# Side-chain changes in a minibinder against a flavodoxin-like protein

A tryptophan, the second of an adjacent pair, lies in a loop at the binding site of the target, a flavodoxin-like domain-containing protein from Lactobacillaceae. The starting design was a 65-residue minibinder with three helices. All structures and outcomes reported here were computed, so they are plausible predictions that no experiment has checked.

Target sequence: MQKLILGILAIMGVFSFNSKRNNVQADIVKDNGKNLIIYVSWSGSTEEAAKAIQKYTQADIVELKPQKAYPKDYDNLVKVADNQRLKNIHPAIKTKIKDFSSYQTVYVGFPTWWHQPPMIIYSLFDKYDFNGKTIIPFTTSMSDSIEKSMPEMKELAEKDNAKIITGFRYNMNNKSLEKYLVKNKLIK

Starting design: LGEEGKKAYEYYLQYLKDNFPESSNQYKNAKAIVERMWDIAEKDPSITDEEFIQALKFLFDFGSL

Computed backbone of the complex, before any changes:
């Protein structure tokens, strides 16, 4: 196990992000509140999901970065993720979100780590008040649906008296993303 | 590595092809890790099929890159 995890550095398909995205345009549902996308991403997969949502929703977008950057190698990332999860550590957040109170609908995106959100998502809810907002979780995962993270996301939303919608797992299928957004009246 | 290690390797590479566009970050990153795990396991005769299979399961259970 340790030997195999070790050398998984920097082969993060940094390069060819993607050129063949489905550019189906959908009408934007106007509301008087701003929409925000907050996401954490290690290798770019959750960033791809966040950018796809932004294309359909025109929401403002912000990357959630920890004060201490995640390790760039997989082996040390897993050690950090395990330590934070097992010790209930909420890492400090570097990112500052201007005018957070002005957003009514907030998409919260993360890679699924160990069948739940990364602990930095707890730090997000520690630092910002979600009272009265609608939260839409989204995740990327090689295997887990958003349902694995919904118990934790529901608990966080309930503590802040926020509304939460069952989120989605982005799987690089923008037609399925569009259908989710229409079904939940997040776009027309 | 033996037969079971090879079957697991081929299974997870095929899983990636079936579930992700080859141009996506999810595919490229996961494939690179799986292939590097294979390369390490082939070069180290102390690594058993069981250990290799558990490392692949661990990667996919961790969840996302």
């Amino acid at each position: 196990m340790q030997k195999l995890i070790l050398g998984i550095l920097a082969i993060m398909g940094v390069f060819s992000f993607n050129s063949k995205r489905n550019n189906v345009q959908a009408d934007i549902v106007k509301d008087n509140g701003k929409n925000l996308i907050i996401y954490v991403s290690w290798s770019g997969s959750t960033e791809e999901a966040a950018k796809a949502i932004q294309k359909y929703t025109q929401a403002d977008i912000v990357e959630l970065k920890p004060q201490k950057a995640y390790p760039k190698d997989y082996d040390n990332l897993v050690k950090v993720a395990d330590n934070q999860r097992l010790k209930n550590i909420h890492p400090a957040i570097k990112t500052k979100i201007k005018d957070f109170s002005s957003y009514q609908t907030v998409y919260v995106g993360f890679p699924t780590w160990w069948h739940q959100p990364p602990m930095i998502i707890y730090s997000l809810f520690d630092k910002y008040d979600f009272n009265g907002k609608t939260i839409i979780p989204f995740t990327t995962s090689m295997s887990d649906s958003i349902e694995k993270s919904m118990p934790e996301m529901k608990e966080l939303a309930e503590k802040d008296n926020a509304k939460i919608i069952t989120g989605f797992r982005y799987n690089m299928n923008n037609k399925s993303l569009e259908k989710y957004l229409v079904k939940n009246k997040l776009i027309k | 590595l033996g037969e079971e290690g090879k079957k697991a390797y081929e299974y997870y590479l095929q899983y990636l092809k079936d579930n992700f566009p080859e141009s996506s970050n999810q595919y490229k990153n996961a494939k690179a890790i799986v292939e590097r795990m294979w390369d390490i396991a082939e070069k180290d005769p102390s690594i058993t099929d069981e250990e290799f299979i558990q490392a692949l399961k661990f990667l996919f259970d961790f969840g996302s890159l």

The binder's third helix lay against the target's W114, Y74 and M142, and its tail, G63 to L65, hydrogen-bonded to the neighbouring loops. Its second helix reached the target's S43, G44 and E48. Each variant carried one mutation in the binder and was compared with the running best, initially the starting design.

## E51→A

The E51→A variant ranked worse. E51, in the third helix, had only grazed the target's L4, and with alanine there the binder could not be placed reliably. So marginal a contact does not explain the loss.

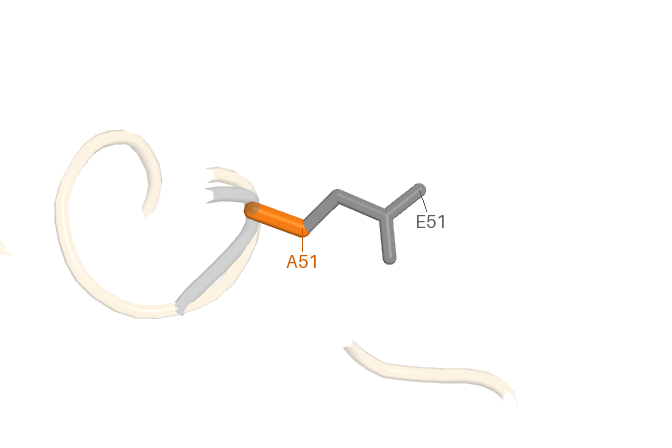
E51→A laid onto the earlier pose, with the old side chain gray, the new one orange and no target residue (blue in other close-ups) near enough to draw. Throughout, dashed lines are the polar contacts of just the one model drawn; the text follows the consensus of the predictions, so the two can differ.

## F60→R

F60→R was predicted to be damaging. This third-helix phenylalanine had rested against the target's M142, its backbone hydrogen-bonding to S143. Arginine left the complex uncertain, perhaps because a charged group is a poor partner for methionine.

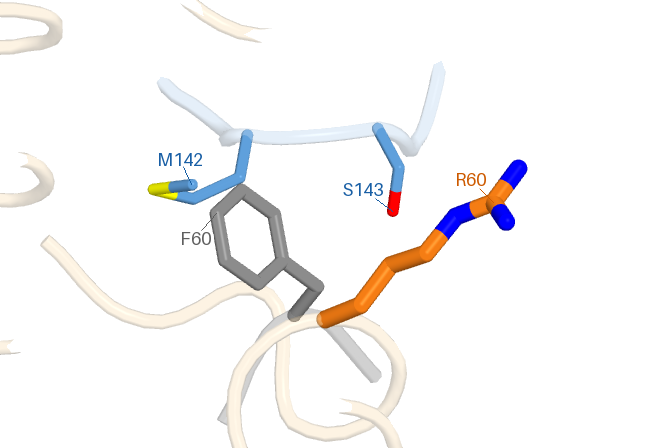
F60→R with the target's M142 and S143.

## F62→V

With F62→V, predicted binding was weaker. At the end of the third helix, F62 had sat among the target's Y74, L77, V78, A81, W113 and W114, sharing a backbone hydrogen bond with W114. The variant had no dependable placement. Valine is hydrophobic, but was probably too short to fill this pocket.

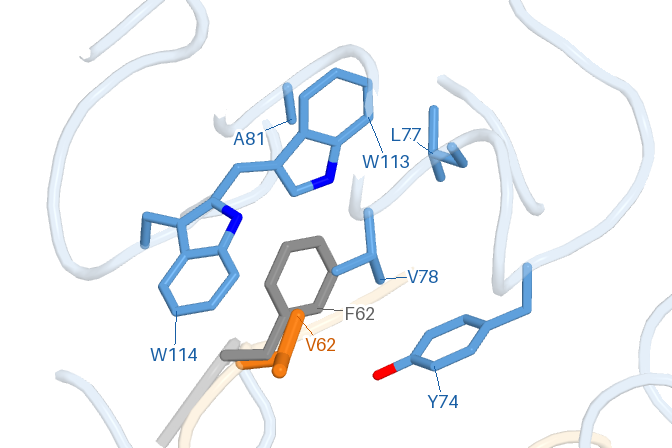
F62→V among the target's Y74, L77, V78, A81, W113 and W114.

## F62→N

F62→N ranked worse, and its binding geometry was unresolved. Asparagine offered a small polar amide in place of the ring, which would presumably leave the pocket's nonpolar walls poorly covered.

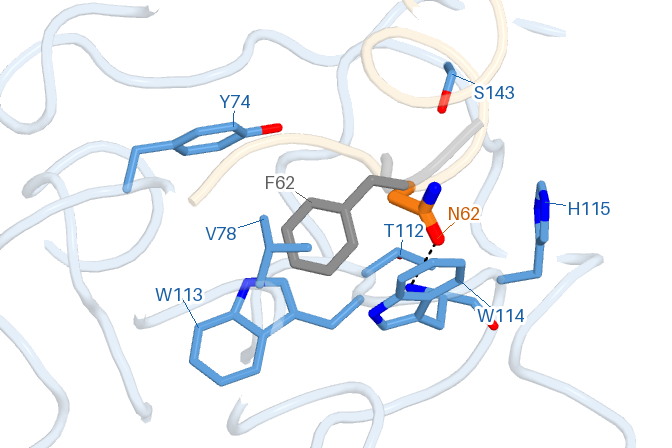
F62→N near the target's Y74, V78, W113 and W114.

## E51→M

Predicted binding weakened with E51→M. The faint touch on the target's L4 gave way to an uncertain complex. Both alanine and methionine removed a negative charge, which may have mattered, but the contacts offered no explanation.

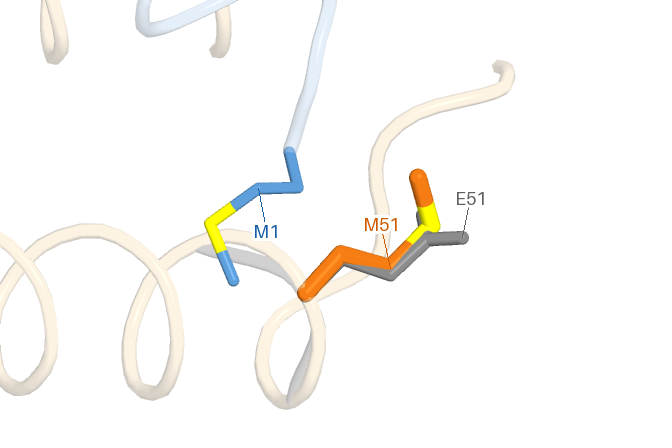
E51→M laid onto the earlier pose, with the target's M1.

## L59→I

The L59→I mutation was predicted to be damaging. Leucine had bridged the target's Y74 and M142 from the third helix, whereas its isomer yielded no trustworthy arrangement. Isoleucine branches next to the backbone, a shape that may have fitted the helix or the gap less well.

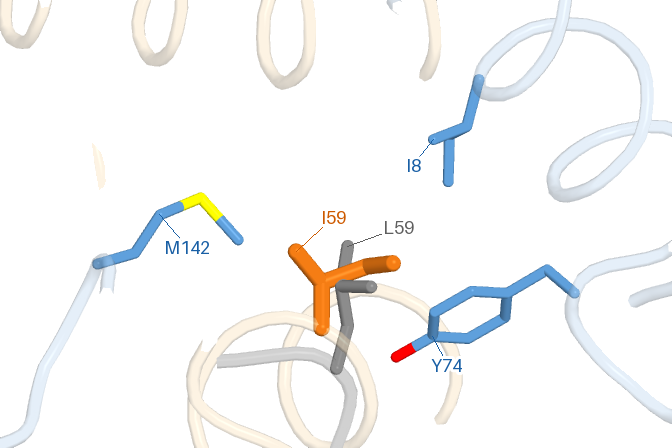
L59→I with the target's I8, Y74 and M142.

## F62→R

F62→R ranked worse, with no settled position for the binder. Arginine has the length that valine lacks, but would have brought a charge into the hydrophobic pocket beside the target's W113 and W114. Size alone was apparently insufficient.

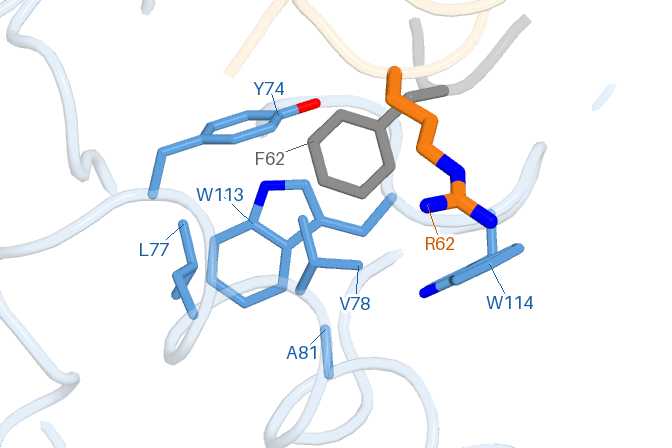
F62→R among the target's Y74, L77, V78, A81, W113 and W114.

## F62→S

Predicted binding was weaker for F62→S, whose contacts could not be assigned reliably. Serine would leave most of the pocket empty. Together, the replacements at 62 suggested a need for both bulk and nonpolar character.

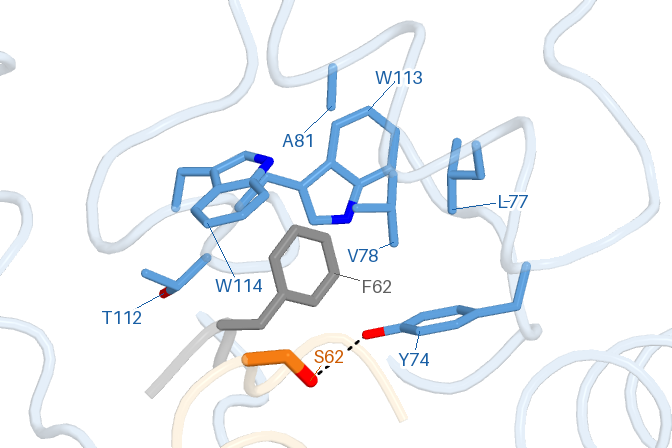
F62→S with target residues including Y74, V78, W113 and W114.

## F20→L

F20→L ranked worse. From the loop after the first helix, F20 had only brushed the target's S141, M142 and R169, yet leucine left the docking in doubt. The ring may have supported the binder's own loop, although the contacts could not establish this.

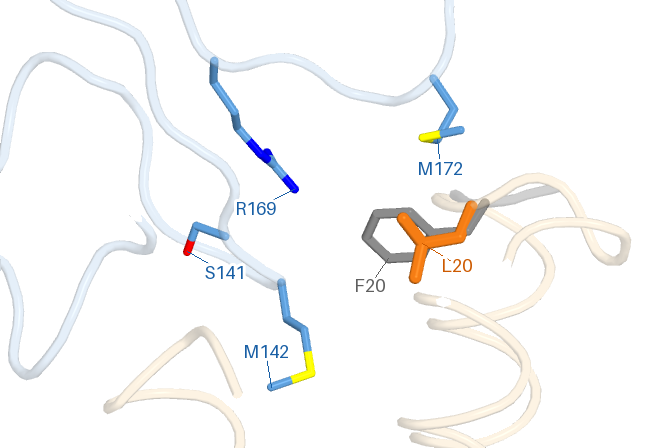
F20→L laid onto the earlier pose, with the target's S141, M142, R169 and M172.

## F52→M

F52→M was predicted to be advantageous and became the running best. Phenylalanine at this third-helix position had made no consistent contact with the target, while methionine reached its L4. The flexible, nonpolar chain may have adapted to that leucine more readily than a rigid ring.

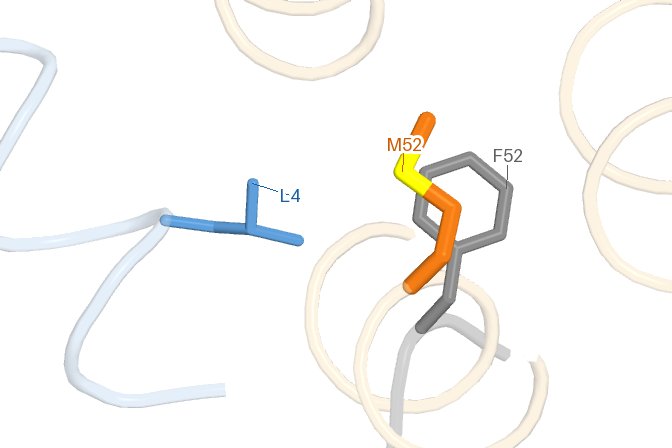
F52→M with the target's L4.

## F58→R

Predicted binding was stronger with F58→R, which joined M52 in the running best. In the third helix, F58 had touched the target's I5, V78 and W114. Arginine retained the W114 contact and formed a salt bridge with D82. A long chain with a charged tip plausibly suited this edge of the pocket.

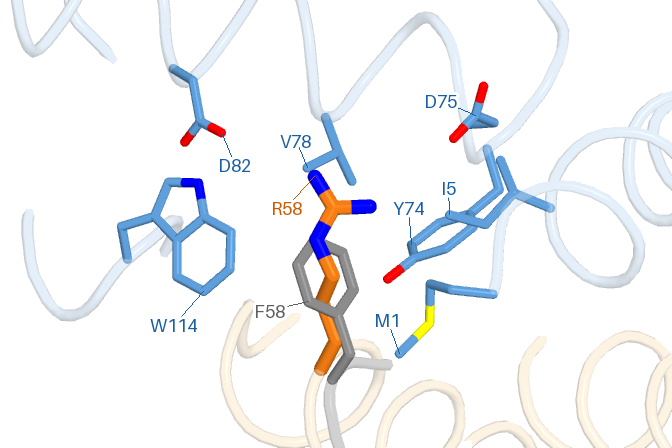
F58→R with target residues including I5, V78, D82 and W114.

## L59→F

L59→F was predicted to be tolerated, but brought no clear gain and was not kept. Like leucine, phenylalanine met the target's Y74 and M142, and elsewhere the binder's Q26 gained a hydrogen bond to S45. There appeared to be room for a larger nonpolar group.

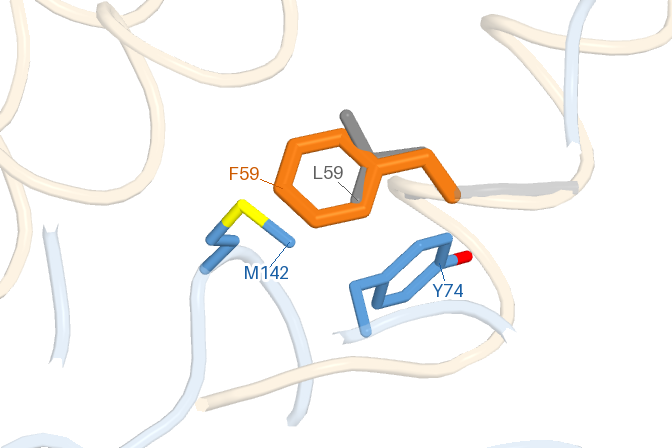
L59→F with the target's Y74 and M142.

## L59→Y

The L59→Y variant ranked far worse. Tyrosine still touched the target's Y74 and M142, but the binder's N25 lost its hydrogen bond and packing with G44, and its Q26 moved from M142 to M172. Since phenylalanine was tolerated, the added hydroxyl was the likely cause, perhaps by shifting the binder's seating.

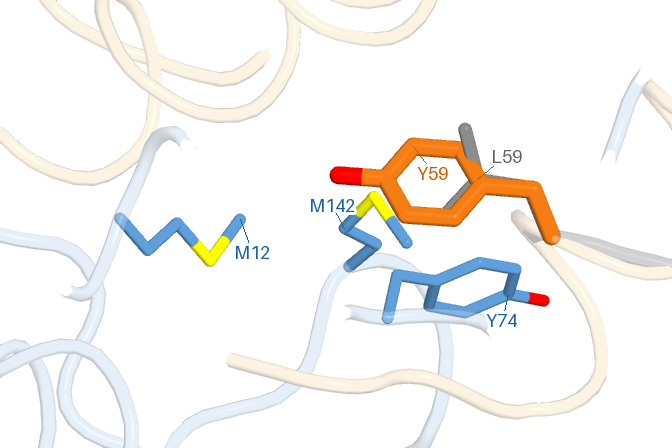
L59→Y with the target's M12, Y74 and M142.

## R58→E

R58→E left predicted binding about the same, so arginine stayed. Glutamate preserved the contact with the target's W114 but not the salt bridge to D82, and the binder's R36 and I40 lost contact with G7. That the charge could be reversed suggested the salt bridge was dispensable.

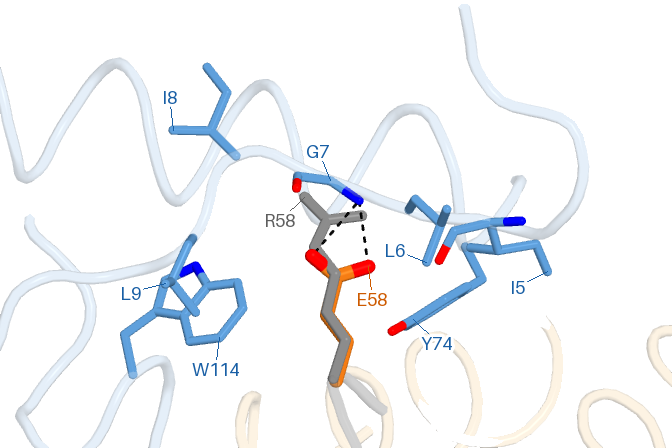
R58→E with target residues including G7, Y74 and W114.

## R58→I

R58→I was predicted to be severely damaging. Isoleucine touched the target's M1 instead of D82 and W114, and the binder's D61 also parted from W114. The position seemed to favor a flexible, charged chain alongside the tryptophan: phenylalanine had reached it but ranked below arginine, while isoleucine was neither charged nor in contact.

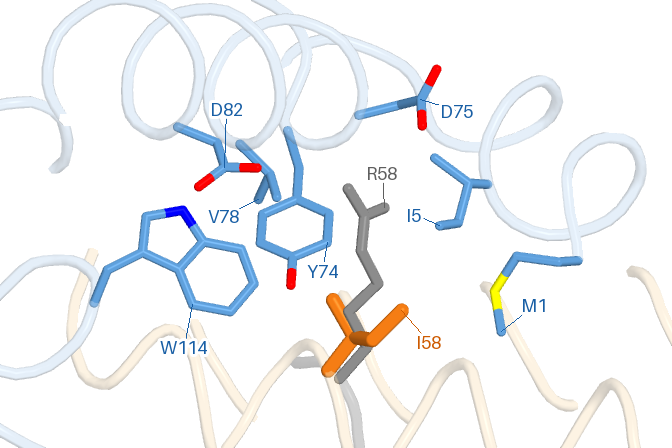
R58→I with target residues including M1, D82 and W114.

## I40→L

I40→L ranked about level with the running best and was not adopted. From the second helix, isoleucine had leaned on the target's L4 and G7, whereas leucine made no lasting contact. The binder's I33 and R36 also lost their links to I8 and G7, respectively. These contacts with the target's N-terminal stretch apparently contributed little.

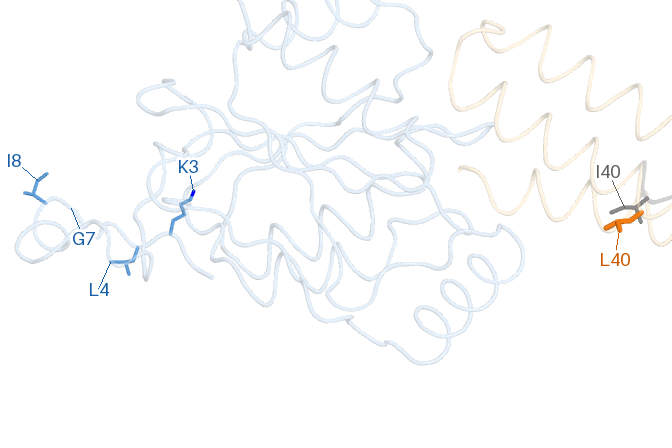
I40→L with the target's K3, L4, G7 and I8.

## Q26→M

With Q26→M, predicted binding was much stronger, and the variant became the running best. Early in the second helix, glutamine had touched the target's M142 and hydrogen-bonded through its backbone to S45. Methionine preserved both interactions and also nestled against S45, T140 and S141. A nonpolar chain probably filled this recess better than an amide, outweighing the loss of the binder's N29 hydrogen bond to S43 and its I33 and R36 contacts with I8 and G7.

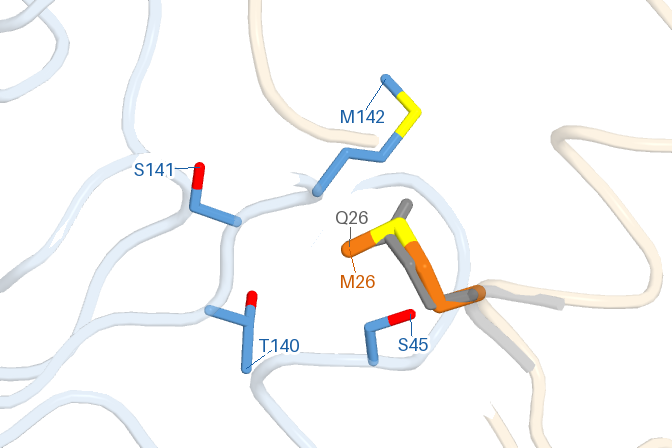
Q26→M with the target's S45, T140, S141 and M142.

## S24→H

S24→H ranked worse and was discarded. In the loop before the second helix, histidine touched the target's M172 as serine had. However, the binder's N25 lost its packing and backbone hydrogen bond with E48, and its M26 no longer packed against S45. The larger ring may have nudged these neighbours out of place.

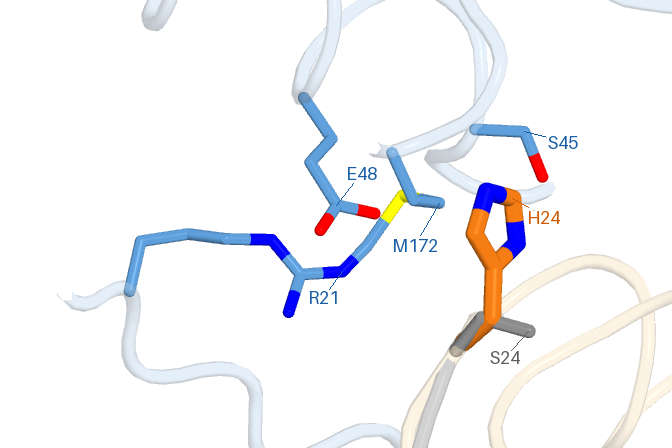
S24→H with the old binder laid onto the new pose, showing the target's R21, S45, E48 and M172.

## The resulting design and what the target favors

The best design overall carried Q26→M + F52→M + F58→R. It ranked far better than the starting design, and its interface was predicted with confidence. R58 still lay against the target's W114, although neither its salt bridge nor the M52 contact with L4 persisted.

Final design: LGEEGKKAYEYYLQYLKDNFPESSNMYKNAKAIVERMWDIAEKDPSITDEEMIQALKRLFDFGSL

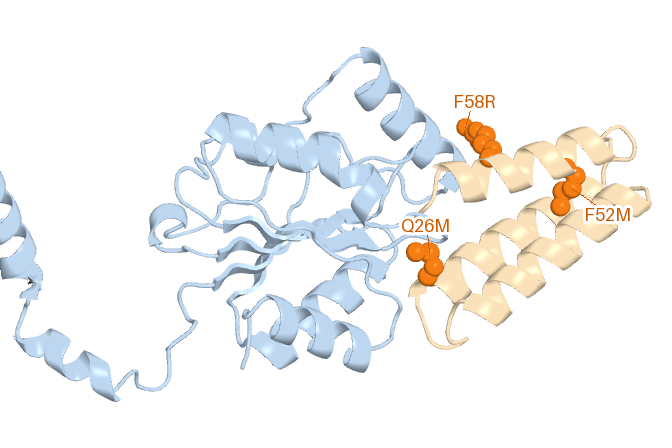
The whole final complex, with the target pale blue, the binder pale orange and side chains that differ from the start as orange spheres.

The predictions favored a large nonpolar anchor, F62, in the pocket formed by the target's Y74, L77, V78, A81, W113 and W114, and disfavored small, polar or charged substitutes. Around the target's M142, they favored nonpolar binder side chains: methionine at 26, phenylalanine at 60, and leucine or phenylalanine at 59, where isoleucine and tyrosine were best avoided. Beside the target's W114, position 58 did best with a flexible chain of either charge, and poorly with isoleucine.

The binder's N25 and its G63 to L65 tail supplied hydrogen bonds, though neither was mutated. Nearby, the predictions preferred a small serine to histidine at 24. At the margins, they accepted isoleucine or leucine at 40 and favored methionine at 52, along with keeping F20 and E51, whose sparse contacts in the starting design understated their predicted importance.